The target is thioredoxin: MAGYIELTEQNFEETIKSGVVMVDFWAPWCGPCRMIAPVIDKLAEDYAGKAKICKVNTDEQQDLASKFGIRSIPTIYFYKNGEKVDEMIGAANEQAFKEKIDGLL

The starting minibinder is: DEDDVRRRFRRRRRLRRRIRRFIDDNNRDDEEIIDMIDDVIEILEEEPDEELMEMLELLLKTFDRNPRMFFLHMRQFYAWVVALQ

Here is the predicted structure of the unmutated complex.
């Protein structure tokens, strides 16, 4: 059973270059980020083998967050085959994430 | 317990001084950040919440590494805490 993938500066590009990838930019002090964390965990289980569910801890990966201009968290990026194709800013429910992922599969 | 309270107070007091110095040294318009920190602490004193206190302390630790992002993040955090009230 796969959990979410932790992204760092070292594995970000390789991870996003193929398939459908959802990236949750978050921080441990962020209340809304904590609220969606169980949803992200469930998505990682539900989409194992179908889409890569990933997280970037912006406190630990400040250069990566700066590269993308992440100012507000949570911010969720969606990639398809290396291209950013959608984003969501702020917390959302599970169905909203599923609709985005399913639309890209 | 009393030792924990005194340590938290001293850490916050030192942090306030460092933030104020950074604001002054860089001619920033961010003095309300001190008020926001104090407001969150006051909320926590009236309605204790260990998780919220932990979140505040994690955020405060980010100041030294990236003060400018800390100011942005503190505003976001404060808005969220106020919205919970």
């Amino acid at each position: 059973m796969a959990g979410y993938i932790e992204l760092t500066e070292q594995n970000f590009e390789e991870t996003i270059k193929s398939g459908v990838v959802m990236v949750d930019f978050w921080a441990p002090w962020c209340g809304p980020c904590r609220m969606i964390a169980p949803v992200i965990d469930k998505l990682a289980e539900d989409y194992a083998g179908k889409a890569k569910i990933c997280k970037v801890n912006t406190d630990e990966q400040q250069d990566l967050a700066s590269k993308f201009g992440i100012r507000s968290i949570p911010t969720i990026y969606f990639y398809k085959n290396g291209e950013k194709v959608d984003e969501m800013i702020g917390a959302a429910n599970e169905q909203a994430f599923k609709e985005k992922i399913d639309g890209l599969l | 317990d009393e030792d924990d309270v005194r340590r938290r107070f001293r850490r916050r007091r030192r942090l306030r001084r460092r933030i104020r110095r950074f604001i002054d040294d860089n001619n920033r318009d961010d003095e309300e950040i001190i008020d926001m920190i104090d407001d969150v602490i006051e909320i926590l004193e009236e309605e204790p919440d260990e998780e919220l206190m932990e979140m505040l302390e994690l955020l405060l630790k980010t100041f030294d590494r990236n003060p400018r992002m800390f100011f942005l993040h503190m505003r976001q955090f404060y808005a969220w805490v106020v919205a919970l009230q």

All structures and binding effects described here are inferred by computation, not observed in experiments.

## Positions 55 and 59

What happens when binder Met55 and Leu59, in helix 3, both change to Ile?

Predicted binding is much weaker. Both original residues rest against target Trp29, and Met55 also meets target Arg34. The variant cannot be placed reliably on the target. Isoleucine branches near the backbone and may fit poorly here, but neither substitution is tested alone.

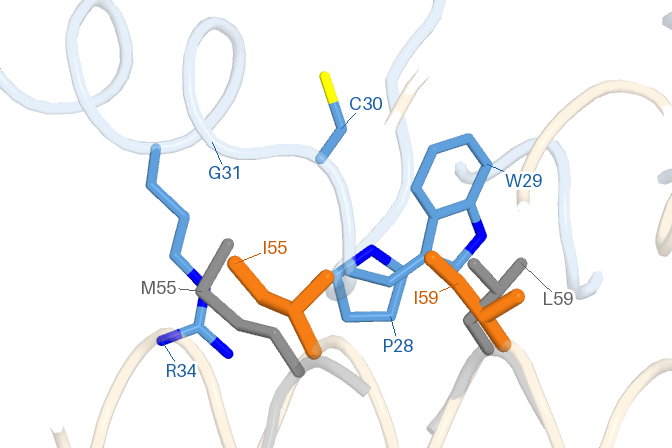
Met55 to Ile and Leu59 to Ile, overlaid on the earlier pose near target Trp29 and Arg34, with old side chains gray, new ones orange and target residues blue. Here and below, any dashes link polar atoms that lie close in one sampled model; the text goes by what most predictions agree on, which may be fewer bonds.

## Position 66

How does Asn66 to Glu, in a binder loop, fare?

Predicted affinity is lower. Asn66 only grazes target Gln62, whereas Glu lies against it. The closer contact does not explain the loss, though the added negative charge may be unwelcome.

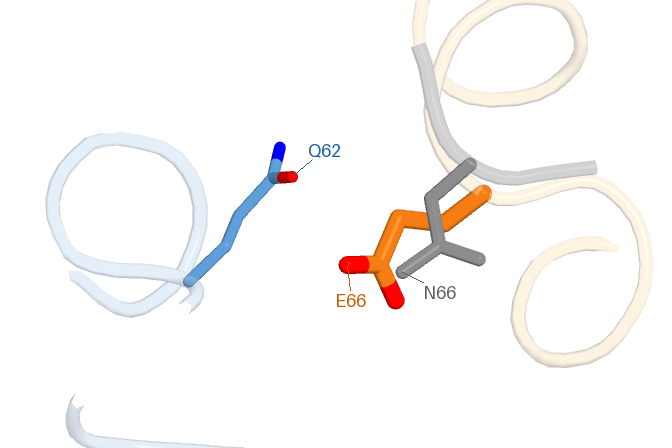
Asn66 to Glu beside target Gln62.

## Positions 51 and 65

What follows from Glu51 to Asp with Arg65 to His, in binder helix 3?

The variant underperforms badly in silico. Glu51 forms a salt bridge with target Arg34, and Arg65 leans on target Gln62. With both shortened, no dependable binding mode emerges. Lost reach at either site could be responsible.

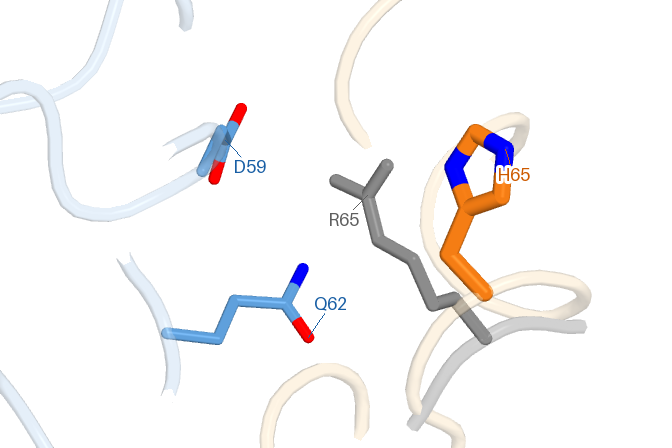
Arg65 to His near target Asp59 and Gln62.

## Position 80

What does Trp80 to His do in binder helix 4?

It makes a far poorer predicted binder. Trp80 covers target Gly31 and Pro32, and the variant's placement is uncertain. The smaller, more polar histidine ring probably cannot replace a broad indole on this nonpolar patch.

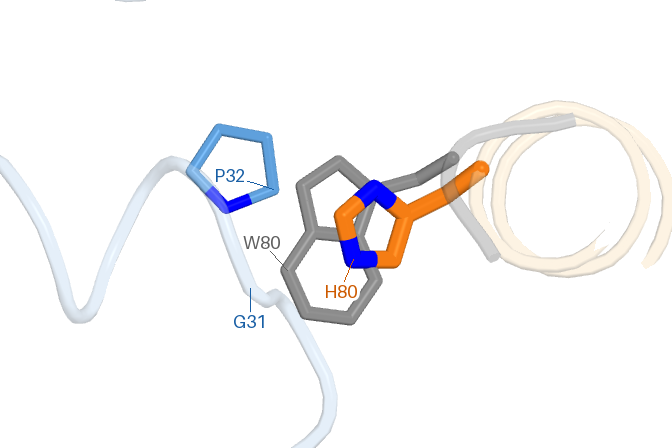
Trp80 to His beside target Gly31 and Pro32.

## Position 65

How does Arg65 to Ile, in binder helix 3, compare with the baseline?

Predicted binding is weaker. Both side chains contact target Gln62, so the contacts leave the reason open. Arginine's length and charge may better suit this polar area, near target Asp59.

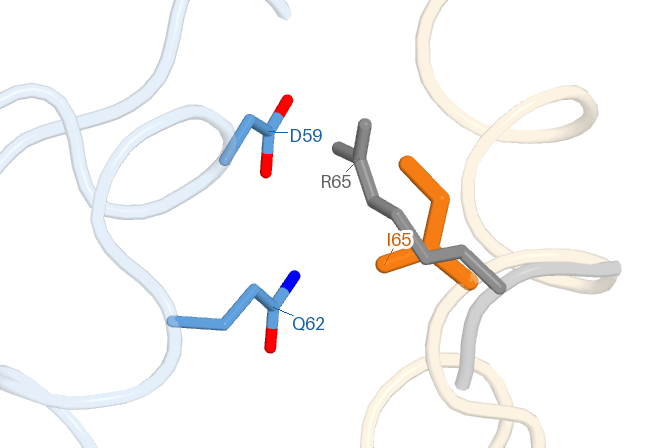
Arg65 to Ile near target Asp59 and Gln62.

## Position 22

What is the effect of Phe22 to Tyr in binder helix 1?

Predicted affinity is higher, and this variant becomes the baseline. Neither residue touches the target consistently, so contacts do not explain the gain. The added hydroxyl may act through the binder's own fold.

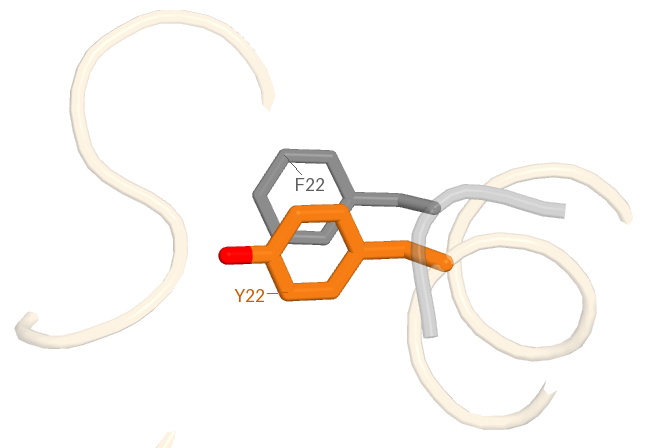
Phe22 to Tyr, with no target residue close enough to draw.

## Position 77

What happens with Phe77 to Leu in binder helix 4?

Predicted affinity is much lower. Both residues merely brush target Trp29. Elsewhere, binder Gln76 gains contact with Trp29, while binder Arg65 loses target Gln62 and binder Met69 loses target Arg71. These shifts suggest that the aromatic ring helps position the binder.

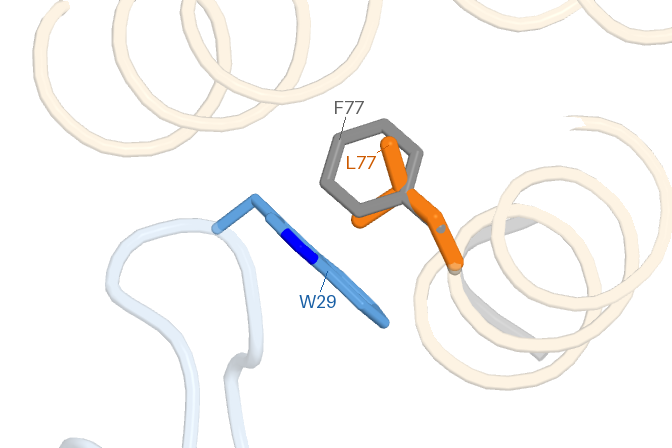
Phe77 to Leu beside target Trp29.

## Position 76

How does Gln76 to Val fare in binder helix 4?

Predicted binding is far weaker. Gln76 hydrogen-bonds to the backbone of target Ile73, and the variant finds no convincing docked arrangement. Valine's short, nonpolar side chain cannot make that bond, which likely removes an anchor.

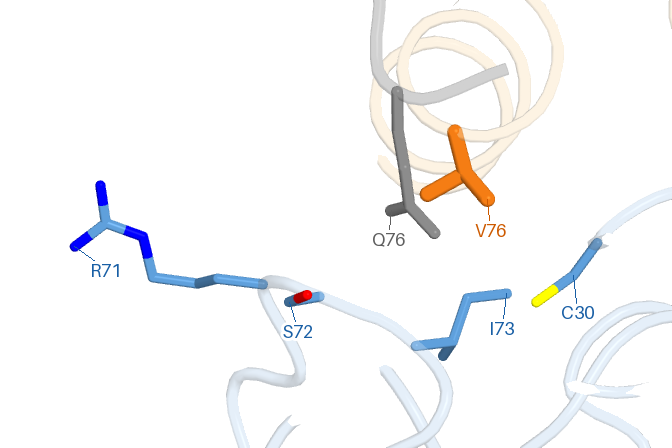
Gln76 to Val near target Arg71, Ser72 and Ile73.

## Position 73

What comes of His73 to Asn in binder helix 4?

This variant outperforms the baseline in silico and replaces it. Asn keeps the contact with target Trp29 but drops histidine's hydrogen bond to the backbone of target Arg71. Binder Met69 also loses Arg71, while binder Asn66 gains a hydrogen bond to target Gln62. The smaller side chain may let the binder settle more comfortably.

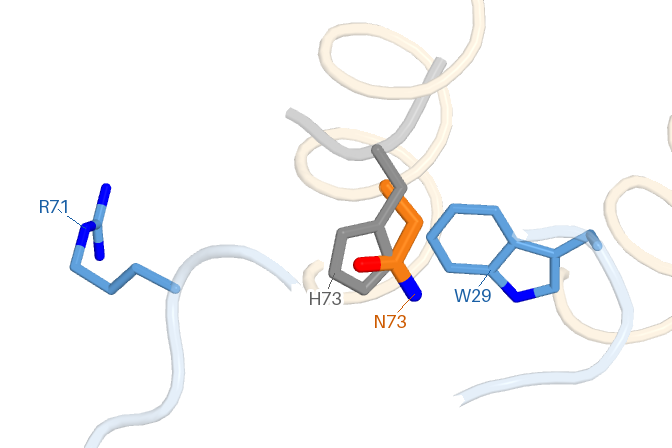
His73 to Asn near target Trp29 and Arg71.

## Positions 51 and 55

What do Glu51 to Arg and Met55 to Gln do together in binder helix 3?

The result is a much poorer predicted binder, with no reliable placement. In the baseline, Glu51 pairs with target Arg34, and Met55 nestles against target Trp29, Cys30 and Arg34. Charge repulsion at 51, added polarity at 55, or both could account for the loss.

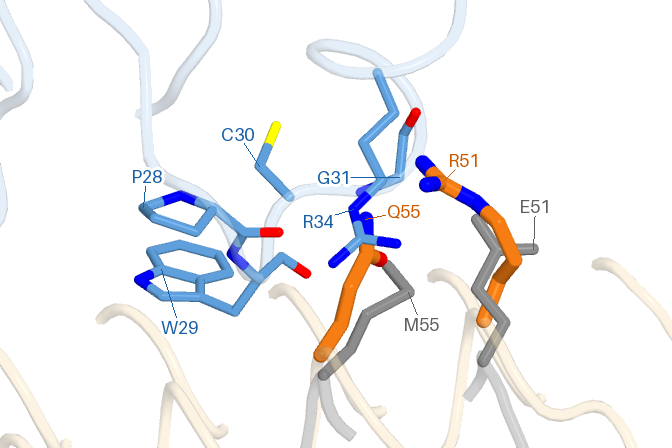
Glu51 to Arg and Met55 to Gln, overlaid on the earlier pose near target Trp29, Cys30 and Arg34.

## Positions 46 and 69

How does the binder respond to Glu46 to Arg in helix 2 with Met69 to Arg in helix 4?

Predicted binding is stronger, and both substitutions enter the baseline. Met69 only skims target Ile70, whereas Arg69 hydrogen-bonds to its backbone and lies against target Gln62. Position 46 makes no lasting target contact with either residue. Arg69 offers a plausible explanation, but the two effects are not separated.

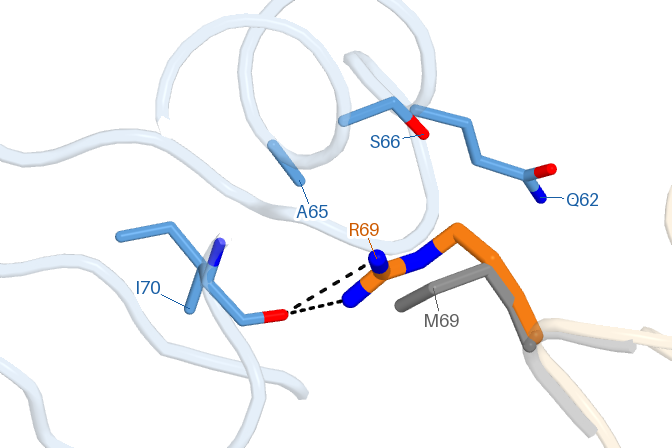
Met69 to Arg near target Gln62, Ala65, Ser66 and Ile70.

## Position 59

What is the outcome of Leu59 to Phe in binder helix 3?

Predicted affinity is far lower. Phe still meets target Trp29, and binder Glu54 even gains a salt bridge with target Arg34. Those contacts do not explain the drop, though the rigid ring may fit less well than leucine.

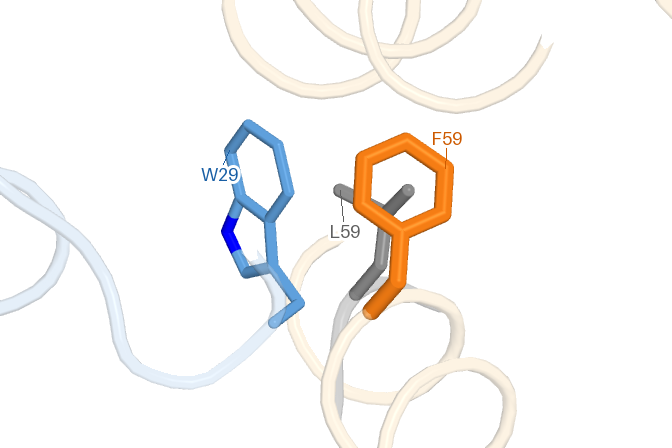
Leu59 to Phe beside target Trp29.

## Position 55

How does Met55 to Trp, in binder helix 3, perform?

In silico, it underperforms by a wide margin. Met55 fits against target Trp29, Cys30 and Arg34, but the variant's position on the target is unresolved. A bulky indole probably cannot follow a contour that suits slender, flexible methionine.

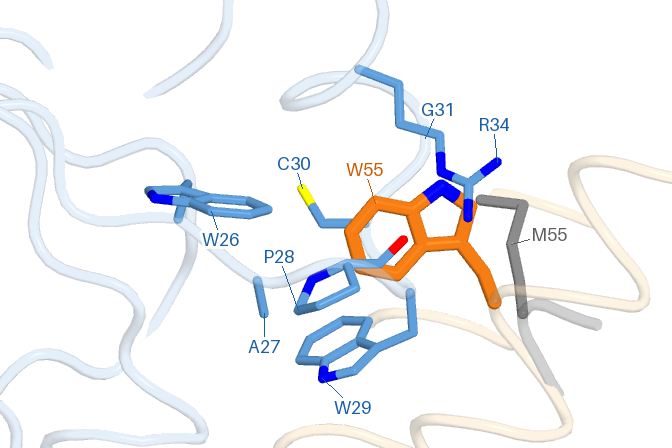
Met55 to Trp, overlaid on the earlier pose near target Trp29, Cys30 and Arg34.

## Aromatics at 51 and 55

What happens when Glu51 to Tyr accompanies Met55 to Phe in binder helix 3?

Predicted binding is much weaker, and no credible complex emerges. Tyr lacks the charge for the salt bridge with target Arg34, while Phe may crowd the space methionine fills beside target Trp29 and Cys30. Either could be to blame.

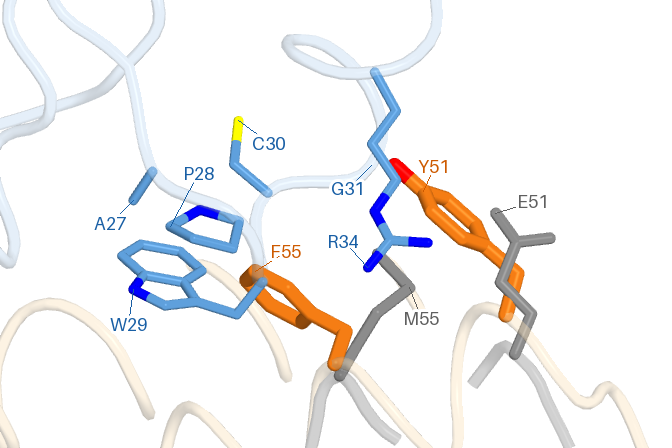
Glu51 to Tyr and Met55 to Phe, overlaid on the earlier pose near target Trp29, Cys30 and Arg34.

## Position 69

What does Arg69 to Trp do in binder helix 4?

It yields a poorer predicted binder. Trp spreads over target Gln62, Ala65 and Ile70 but loses the hydrogen bond to the Ile70 backbone. That bond, or arginine's charge, seems to matter more than broader coverage.

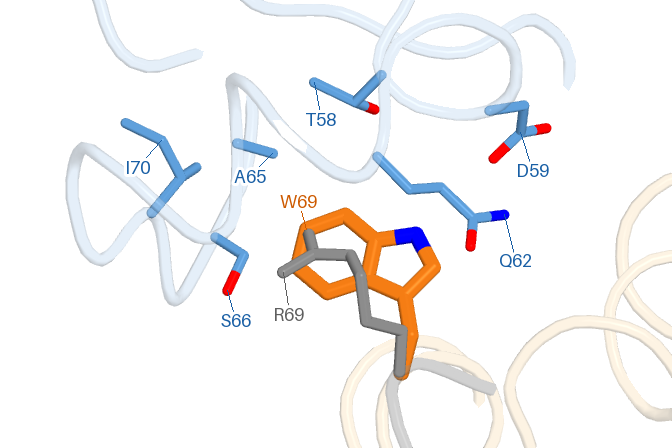
Arg69 to Trp near target Gln62, Ala65 and Ile70.

## Position 73 again

How does Asn73 to His, in binder helix 4, compare with the current baseline?

Predicted affinity is much lower. His still touches target Trp29, but binder Met55 loses target Cys30, and binder Gln76 no longer rests against target Ile73. As the earlier comparison also suggests, the larger ring may disturb how neighboring residues seat.

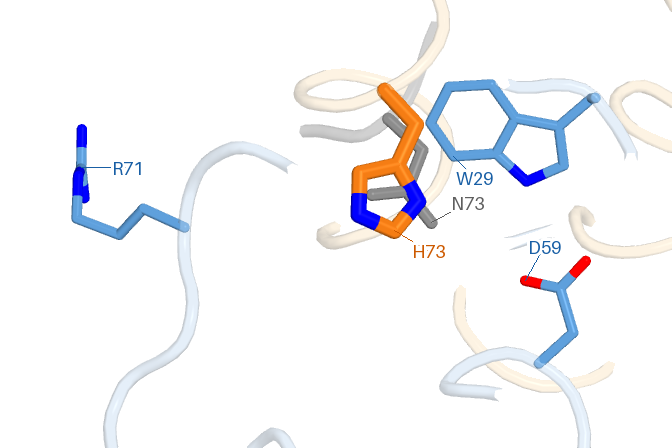
Asn73 to His near target Trp29, Asp59 and Arg71.

## Positions 72 and 73

What results from Leu72 to Asp with Asn73 to Gly in binder helix 4?

The variant underperforms in silico. Asp72 keeps leucine's contact with target Arg71 and adds a salt bridge, but Gly73 has only a glancing contact with target Trp29. Binder Arg69 trades its bond to the target Ile70 backbone for a hydrogen bond to target Thr58 and a salt bridge with target Asp59. Binder Gln76 loses target Ser72, and binder Phe77 loses Trp29. The new polar pairs apparently fail to offset these losses, though neither substitution is isolated.

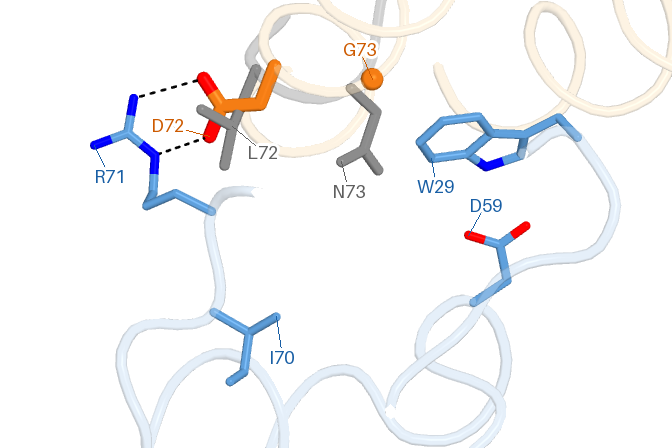
Leu72 to Asp and Asn73 to Gly near target Trp29, Asp59, Ile70 and Arg71.

## Positions 73 and 77

How do Asn73 to Tyr and Phe77 to Ser fare together in binder helix 4?

Predicted binding is far weaker. Both baseline residues sit against target Trp29, and the variant has no trustworthy placement. Crowding at 73, loss of the ring at 77, or both may be responsible.

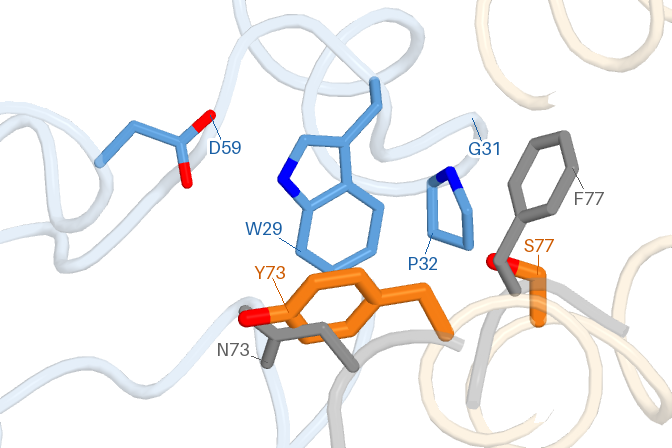
Asn73 to Tyr and Phe77 to Ser near target Trp29, Gly31 and Pro32.

## What this target wants

The best design carries Phe22 to Tyr, Glu46 to Arg, Met69 to Arg and His73 to Asn. It is a far better predicted binder than the starting design, and its interface is modelled with confidence.

Its sequence is: DEDDVRRRFRRRRRLRRRIRRYIDDNNRDDEEIIDMIDDVIEILEREPDEELMEMLELLLKTFDRNPRRFFLNMRQFYAWVVALQ

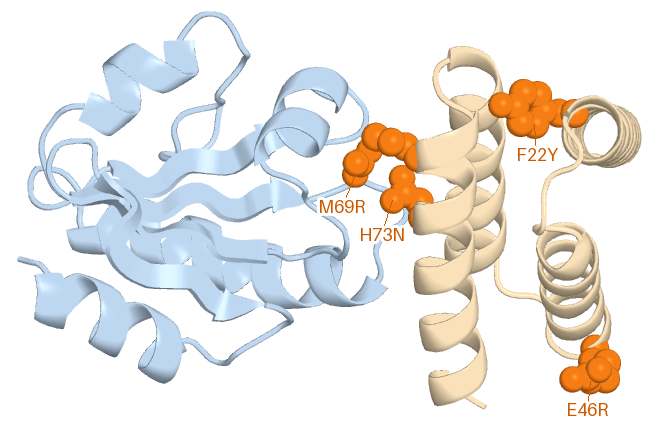
The final complex, with the target pale blue, the binder pale orange and side chains that differ from the start as orange spheres.

The predictions favor a close fit around target Trp29, using flexible Met55, aliphatic Leu59, compact Asn73 and aromatic Phe77 from the binder. Binder Trp80 supplies a broad ring over target Gly31 and Pro32. Binder Leu58 rests on target Pro28, and binder Thr62 on target Asp59, although neither is varied.

Around this core, the predictions favor long polar side chains: binder Gln76 and Arg69 bond to the backbone of target Ile73 and Ile70, respectively. Binder Glu51 pairs with target Arg34 and Leu72 lies against target Arg71, though both are changed only alongside other residues. Near target Gln62, Asn is preferred to Glu at binder position 66, and Arg to Ile at 65.

The predictions argue against bulky rings at binder positions 55, 59 and 73, smaller side chains at 77 and 80, and giving up the backbone hydrogen bonds. Extra contacts alone do not ensure higher predicted affinity.